# Reviewing an antibody Fv against a bacterial YlxR family protein

The starting design is an antibody Fv that sits across a helix and the neighbouring strands and loops of its target, a bacterial YlxR family protein. All structures and binding outcomes here come from prediction, and none has been measured.

Target: MLENYKKIERLCIVCRKKKSKGDLIRITRTPDGLVKIDLFKKLPGRGAYICSTIDCISKLKREDSLAYALKTKINREQFAEIKRELESLLERGDVKGESL

Starting design: VH: QVQLVESGAEVKKPGSSVKVSCKASGGTLNYYSISWVRQAPGRGLEWMGRFYPIYGMANYAQNFPGRVTITADKSTSTVYMELRSLTSDDTAVYYCARDEEGRPLDVWGQGTMVTVSS VL: AIRMTQSPSTLSASVGDRVTITCRASQTVIRFLAWYQQKPGKAPKLLIYDASKLQSGVPSRFSGSGSGTEFTLTISSLQPDDFATYYCQQYRQPPPYTFGQGTRLEIK

The predicted pose of the binder on its target:
Amino acid sequence: MLENYKKIERLCIVCRKKKSKGDLIRITRTPDGLVKIDLFKKLPGRGAYICSTIDCISKLKREDSLAYALKTKINREQFAEIKRELESLLERGDVKGESL
Amino acid sequence: QVQLVESGAEVKKPGSSVKVSCKASGGTLNYYSISWVRQAPGRGLEWMGRFYPIYGMANYAQNFPGRVTITADKSTSTVYMELRSLTSDDTAVYYCARDEEGRPLDVWGQGTMVTVSS
Amino acid sequence: AIRMTQSPSTLSASVGDRVTITCRASQTVIRFLAWYQQKPGKAPKLLIYDASKLQSGVPSRFSGSGSGTEFTLTISSLQPDDFATYYCQQYRQPPPYTFGQGTRLEIK
Repeated sequence: MLENYKKIERLCIVCRKKKSKGDLIRITRTPDGLVKIDLFKKLPGRGAYICSTIDCISKLKREDSLAYALKTKINREQFAEIKRELESLLERGDVKGESL
Repeated sequence: QVQLVESGAEVKKPGSSVKVSCKASGGTLNYYSISWVRQAPGRGLEWMGRFYPIYGMANYAQNFPGRVTITADKSTSTVYMELRSLTSDDTAVYYCARDEEGRPLDVWGQGTMVTVSS
Repeated sequence: AIRMTQSPSTLSASVGDRVTITCRASQTVIRFLAWYQQKPGKAPKLLIYDASKLQSGVPSRFSGSGSGTEFTLTISSLQPDDFATYYCQQYRQPPPYTFGQGTRLEIK
């Protein structure tokens, strides 16, 4: 069975459970400081992972979860937009990096 | 702030191809995607496809079956849209616009007029 | 593809009027609906996103409402700069993301 790369696991920054990387949404801080959702999990920089579920997304906190995981400041406006984007991905059904 | 600048107007014959460029400035092209939208004279807007430069991937509207290819040159921060097998129905202004999945088009190029006539 | 239908196709109004433009989707687009303004010879300009959120730099006389399949754009007090063509666009499902056919707002 040649699926070892699909068994790469990461911790969700909210629930702290290990999940397959394919079941998680990656949020990335790029080298130039941009924080964005990394739809295909290939952007350079520091990554944080969250379950593609309403439970985890609704519990995401700006400082204790996201800013801490990314080692950067995230203001309230940035955080609100990231949370909107996460909820948008969940509603649209395109939360996995294989949709395209 | 991101700005998109397109190549100049083109006049083409039926059956030929056109390649329109869209140069991005004021940001890193790899961190967002580019859509192409066209508008025939006196007509509405028609989304053609989106390209993700860092991933080298695109998705296309089905109403251009096999005729559209979107590519990029990262060294020049330029995205290209090629439309093949032109007909007079392809006469339109072609816009590039900044796009991300699930987001609206917030930055637009100035448009490139492509005229297809015999 | 999700079809987007605007009404009316043309609207004549005077400066100071309250105007409303409607956009209907053939399938639910939830809140993934934007409004654009376009003047002749110019690229479209984003006004409203997520059905009701005002884009930065857009005057507060513009507002959007609705969800699912029916949406409205309202201009509360029409100004001379507002005479243009308006388009709605769904961005829930590619390909293709689709636009309404447009509403031309004319001075009366």

Numbering is sequential along each chain and follows no antibody scheme. Heavy-chain CDR-H2 covers the target loop around Phe40 and Leu43, while CDR-H3 forms salt bridges with target Lys36, Glu81, Glu85 and Arg92. The light chain lies along the target helix from Arg84 to Arg92. Each variant is built on, and compared with, the best design so far, called the template.

## Heavy-chain p.Glu101Tyr and p.Gly102Val; light-chain p.Ile30Lys

In CDR-H3, heavy-chain Glu101 touches target Leu39 and pairs with Arg92, but lies near the like-charged Asp94. Heavy-chain Gly102 hardly reaches the helix, and light-chain Ile30 rests on target Glu91.

Predicted affinity increases, and this variant becomes the template. Tyr101 packs against target Leu39 and Leu89, with a backbone hydrogen bond to Arg92. Val102 meets target Glu85, Ser88 and Leu89, and Lys30 bonds to the target's Glu91 backbone. Covering the leucines plausibly helps, though no edit is isolated.

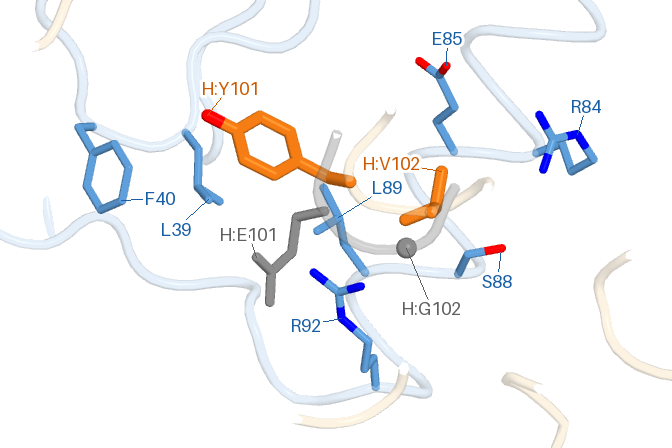
Heavy-chain p.Glu101Tyr and p.Gly102Val, with old side chains gray, new ones orange, and target residues, including Leu39, Leu89 and Arg92, blue. Dashes in these pictures mark polar contacts in a single prediction; the text counts only contacts that most of the models share.

## Heavy-chain p.Tyr31Leu and p.Val102Tyr; light-chain p.Arg31Tyr

Heavy-chain Tyr31 contacts target Thr30, Asp32, Lys36 and Pro44. Heavy-chain Val102 sits on the helix, and light-chain Arg31 touches target Glu91.

Predicted affinity is essentially unchanged, so the template stays. In a shifted pose, Leu31 touches only target Leu34, Tyr102 keeps the helix contacts and adds target Leu39, and the light-chain tyrosine makes little contact. New heavy-chain bonds to target Glu98 may offset a lost salt bridge to Lys36.

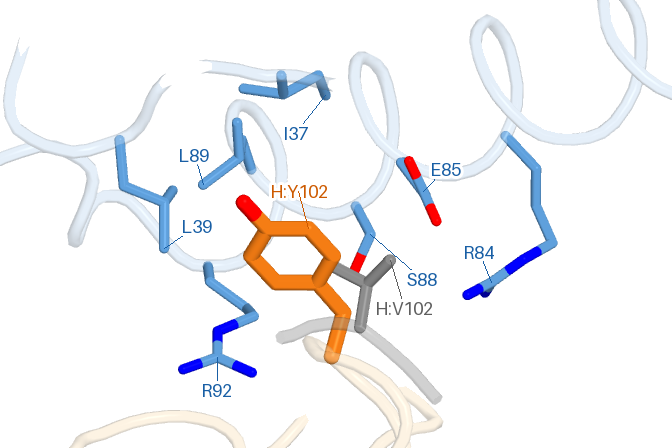
Heavy-chain p.Val102Tyr beside target Leu39, Glu85, Ser88 and Leu89.

## Heavy-chain p.Met57Trp; light-chain p.Asp50Tyr

Aromatics replace heavy-chain Met57, which lies against target Phe40 and Leu100, and light-chain Asp50, which grazes target Arg84 and Ser88.

The result is a large predicted loss, and both edits are dropped. The Fv cannot be placed reliably. Either ring might crowd the interface, but there are no contacts to confirm this.

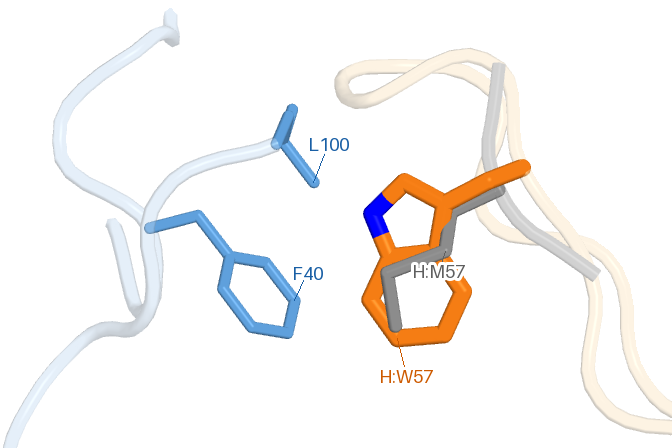
Heavy-chain p.Met57Trp laid onto the template's pose, near target Phe40 and Leu100.

## Heavy-chain p.Met57Ile and p.Glu100Asp; light-chain p.Phe32Ala and p.Lys53Tyr

Heavy-chain Met57 touches target Phe40 and Leu100, and heavy-chain Glu100 pairs with target Lys36. Light-chain Phe32 covers target Ser88, Glu91 and Arg92, while light-chain Lys53 lies against target Arg84.

Together the edits bring a predicted gain and are kept. The pose shifts, with Ile57 retaining target Leu100, Asp100 retaining the salt bridge, and Ala32 losing contact. Tyr53 packs along target Glu87, Ser88 and Glu91, hydrogen-bonding to the last. Removing a lysine from beside an arginine may contribute.

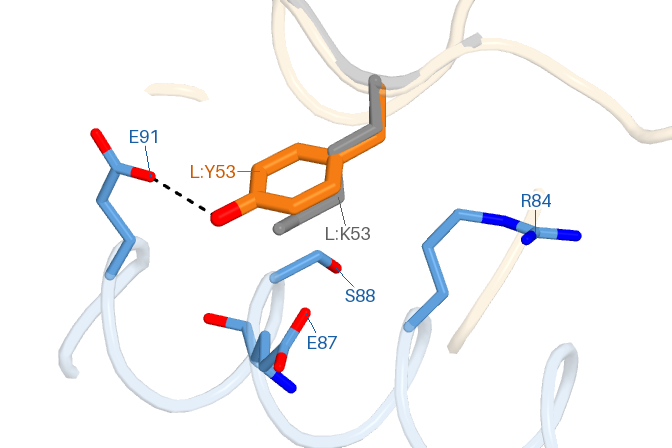
Light-chain p.Lys53Tyr with target Arg84, Glu87, Ser88 and Glu91, the old binder laid onto the new pose.

## Light-chain p.Tyr49Phe and p.Pro96Gln

Framework Tyr49 skims target Arg84, Glu85 and Ser88, and Pro96 in CDR-L3 has no stable target contact.

Predicted affinity increases, and both edits carry forward. Neither new residue gains contact, although light-chain Ser56 now hydrogen-bonds to target Glu81 and heavy-chain Asp100 is no longer close to target Glu85. The benefit may be indirect.

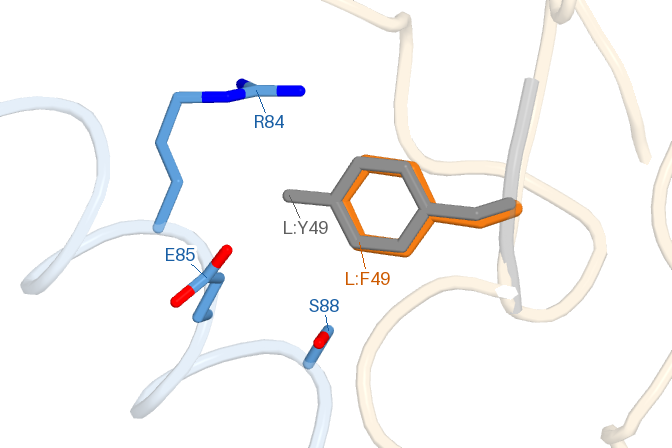
Light-chain p.Tyr49Phe near target Arg84, Glu85 and Ser88.

## Heavy-chain p.Ile54Arg

Arginine replaces Ile54, a CDR-H2 residue resting on target Pro44.

Predicted affinity decreases sharply, and the template stands. No dependable pose emerges. A long, positive side chain probably suits this loop poorly, since target Lys42 is nearby.

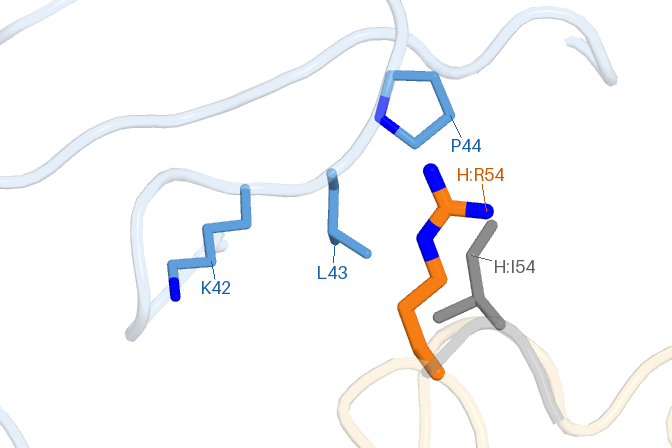
Heavy-chain p.Ile54Arg beside target Lys42, Leu43 and Pro44.

## Light-chain p.Arg31His

In the current template, Arg31 of CDR-L1 contacts target Glu91 and Arg92 and forms a salt bridge with Glu91.

Histidine gives a predicted loss and is not kept. It preserves the packing but trades the salt bridge for a hydrogen bond to the Glu91 backbone. The missing charge is the likely cost; the earlier tyrosine edit had no such bridge to lose.

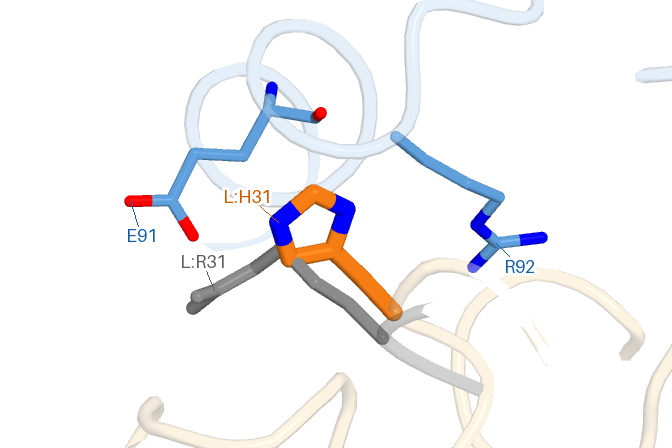
Light-chain p.Arg31His with target Glu91 and Arg92.

## Heavy-chain p.Arg103Glu; light-chain p.Lys30Glu

Both edits reverse a charge. Heavy-chain Arg103 bridges target Glu81 and Glu85, while light-chain Lys30 just reaches target Asp94.

A large predicted loss follows, with no credible pose, and the variant is set aside. Repulsion between the new glutamates and these acidic residues is a reasonable explanation, though each edit's share is unknown.

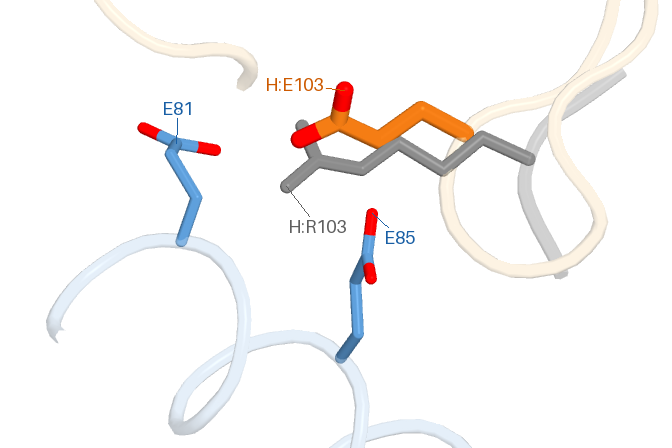
Heavy-chain p.Arg103Glu laid onto the template's pose, facing target Glu81 and Glu85.

## Heavy-chain p.Ser33Phe and p.Ile54Ser

Ser33 in CDR-H1 makes no lasting target contact, and Ile54 touches target Pro44.

Predicted affinity increases, giving a new template. Phe33 also lacks steady contact, and Ser54 only brushes target Leu43. The pose shifts, however: heavy-chain Tyr31 and Tyr55 regain hydrogen bonds to target Lys36 and Asp38, respectively, while some packing is lost elsewhere. This reseating may explain the gain, and position 54 evidently need not be hydrophobic.

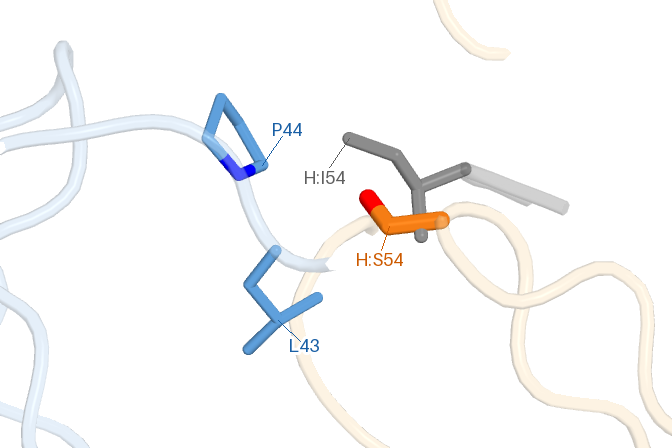
Heavy-chain p.Ile54Ser near target Leu43 and Pro44.

## Heavy-chain p.Tyr32Leu and p.Tyr101Phe

Tyr32 leans on target Lys36. Tyr101 covers target Ile37 and Leu39, with a backbone hydrogen bond to Arg92.

Predicted affinity decreases steeply, so both tyrosines stay. Phe101 keeps its predecessor's contacts, but Leu32 leaves the target, and Lys36 loses its bonds to heavy-chain Tyr31 and Asp100. That points to disruption around Lys36, without clearing the edit at 101.

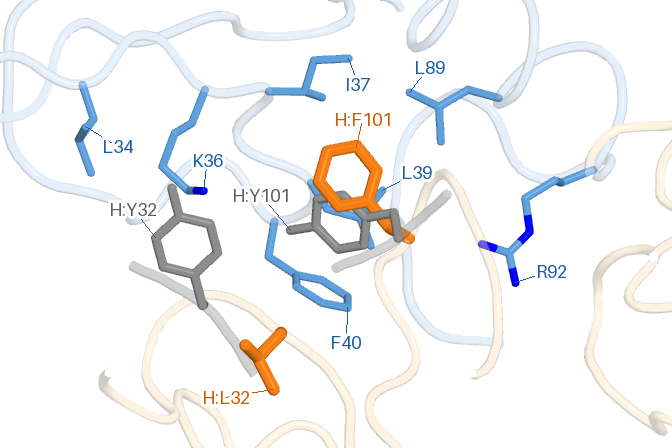
Heavy-chain p.Tyr101Phe and p.Tyr32Leu with target Lys36, Ile37, Leu39 and Arg92.

## Heavy-chain p.Val102Ile; light-chain p.Ala32Leu and p.Arg92Ser

Heavy-chain Val102 fits against target Glu85, Ser88 and Leu89. Light-chain Ala32 and Arg92 each make marginal contact with the target's own Arg92.

The variant shows a large predicted loss and is discarded. Ile102 exchanges target Ser88 for Ile37, which heavy-chain Tyr101 gives up. Leu32 reaches target Arg92, and Ser92 makes no stable contact. New light-chain salt bridges also appear, so the contacts do not readily explain the loss.

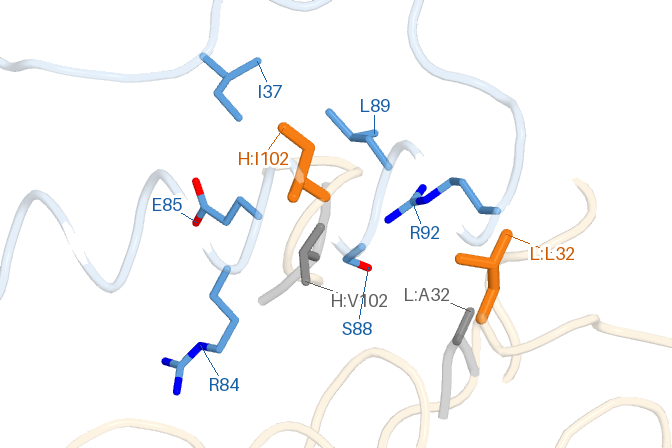
Heavy-chain p.Val102Ile and light-chain p.Ala32Leu with target Ile37, Ser88, Leu89 and Arg92.

## Heavy-chain p.Tyr31His, p.Tyr55Asp and p.Val102Leu; light-chain p.Arg92Phe

Heavy-chain Tyr31 hydrogen-bonds to target Asp32 and Lys36. Heavy-chain Tyr55 bonds to target Asp38 and covers Phe40, Lys42 and Leu43. Heavy-chain Val102 sits on the helix, which light-chain Arg92 only grazes.

Predicted affinity decreases greatly, and no edit is retained. In a shifted pose, His31 loses target Asp32, Asp55 touches only target Lys42, Leu102 loses target Ser88, and Phe92 meets target Arg92. Giving up much of both tyrosines' packing and bonding is a plausible cause.

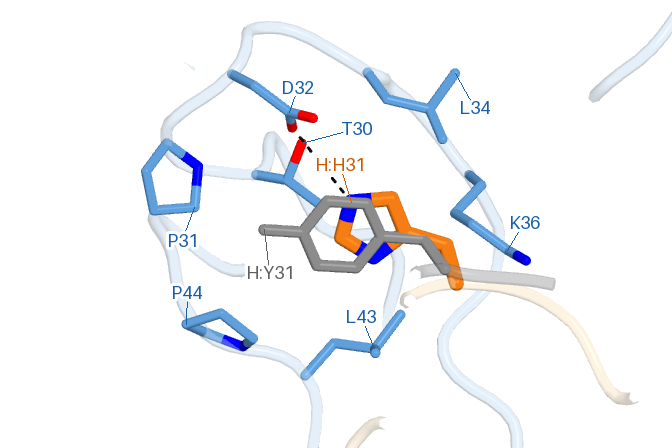
Heavy-chain p.Tyr31His among target Thr30, Asp32, Leu34 and Lys36.

## Heavy-chain p.Tyr55Trp and p.Tyr101Phe

Other aromatics replace Tyr55, which bonds to target Asp38 and lines the adjoining loop, and Tyr101, which covers target Ile37 and Leu39.

The predicted loss is large, and the template is unchanged. No trustworthy placement is found. Tryptophan may fit the loop poorly, but p.Tyr101Phe also appeared in an earlier large loss, so either edit could be responsible.

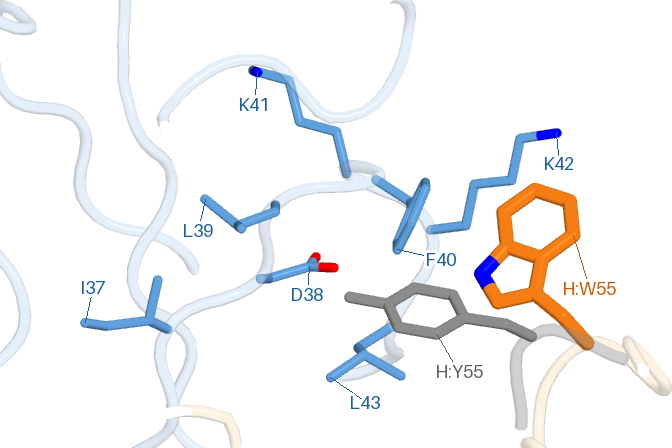
Heavy-chain p.Tyr55Trp laid onto the template's pose, beside target Asp38, Phe40, Lys42 and Leu43.

## Heavy-chain p.Tyr52Phe

This edit removes the hydroxyl from Tyr52, whose ring contacts target Leu43.

Predicted affinity increases, and the edit joins the template. Phe52 keeps that contact, heavy-chain Tyr31 adds target Leu34, and target Arg92 gains a salt bridge to light-chain Asp50 and a hydrogen bond to light-chain Tyr91. A fully nonpolar ring may settle better against the leucine, allowing small adjustments elsewhere.

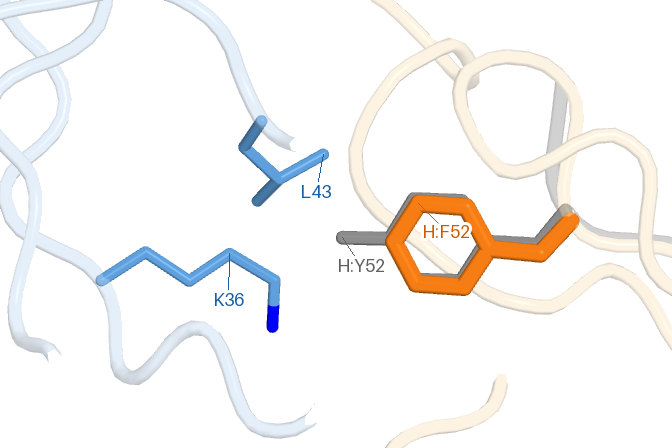
Heavy-chain p.Tyr52Phe near target Lys36 and Leu43.

## Heavy-chain p.Ile34Val and p.Ala58Gly

These edits shorten Ile34 in CDR-H1 and Ala58 in CDR-H2, neither of which consistently touches the target.

Predicted affinity holds about level, and the edits are not adopted. Both positions remain outside the interface. The light-chain Asp50 and Tyr91 bonds to target Arg92 disappear, suggesting that they are not decisive.

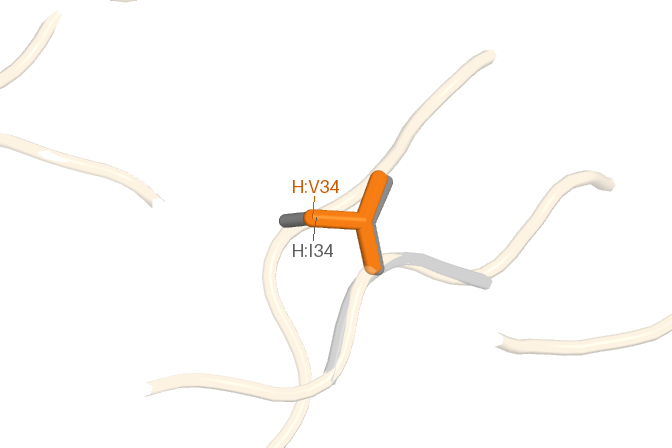
Heavy-chain p.Ile34Val, with no target residue close enough to draw.

## Light-chain p.Val29Ile and p.Gln93Ser

Val29 has no regular target contact, whereas Gln93 in CDR-L3 lies against target Asp94 and Leu100.

The pair produces a large predicted loss and is left out. Ser93 hydrogen-bonds to target Ser99 instead, Ile29 stays off the target, and light-chain Lys30 and Tyr91 lose their bonds to target Arg92. Lost glutamine packing or a disturbed CDR-L1 could account for this.

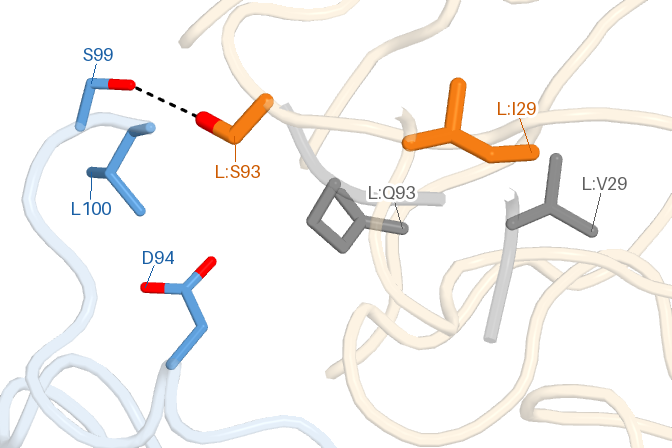
Light-chain p.Gln93Ser and p.Val29Ile with target Asp94, Ser99 and Leu100.

## The final design and what the target wants

The best design is the template established by heavy-chain p.Tyr52Phe, with a large predicted gain in affinity over the start and a confidently modelled interface. It also carries heavy-chain p.Ser33Phe, p.Ile54Ser, p.Met57Ile, p.Glu100Asp, p.Glu101Tyr and p.Gly102Val, and light-chain p.Ile30Lys, p.Phe32Ala, p.Tyr49Phe, p.Lys53Tyr and p.Pro96Gln.

Final design: VH: QVQLVESGAEVKKPGSSVKVSCKASGGTLNYYFISWVRQAPGRGLEWMGRFFPSYGIANYAQNFPGRVTITADKSTSTVYMELRSLTSDDTAVYYCARDDYVRPLDVWGQGTMVTVSS VL: AIRMTQSPSTLSASVGDRVTITCRASQTVKRALAWYQQKPGKAPKLLIFDASYLQSGVPSRFSGSGSGTEFTLTISSLQPDDFATYYCQQYRQPPQYTFGQGTRLEIK

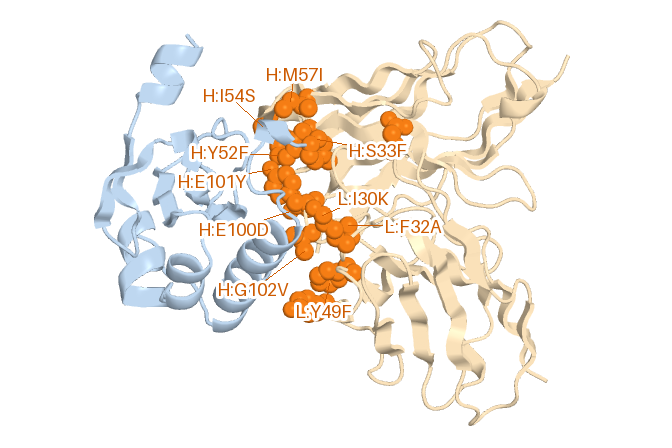
The final complex, with the target pale blue, the binder pale orange and side chains that differ from the start as orange spheres.

The predictions favor heavy-chain aromatics over the target's strands and loops: tyrosines at 31 and 55 bonding to target Asp32 and Asp38, tyrosine at 32 against target Leu34, and phenylalanine at 52 against target Leu43. Heavy-chain Ile57 adds nonpolar contact with target Phe40.

In CDR-H3, they favor hydrophobic packing flanked by matched charges. Heavy-chain Tyr101 and Val102 cover target Ile37, Leu39 and Leu89, while an acid at 100 pairs with target Lys36 and arginine at 103 with target Glu81. On the light chain, the favored arrangement places aromatics at 49 and 53 against target Arg84, Lys30 at the target's Arg92 backbone, and Gln93 against target Asp94 and Leu100.

Single edits argue against arginine at heavy-chain 54 and, where a salt bridge would be lost, histidine at light-chain 31. Combined edits argue less specifically against acids facing the target's acidic residues, tryptophan at heavy-chain 55 or 57, and phenylalanine at heavy-chain 101. Isoleucine and leucine at heavy-chain 102 also accompany large predicted losses, but tyrosine is tolerated in an earlier template, so size alone is a poor guide there.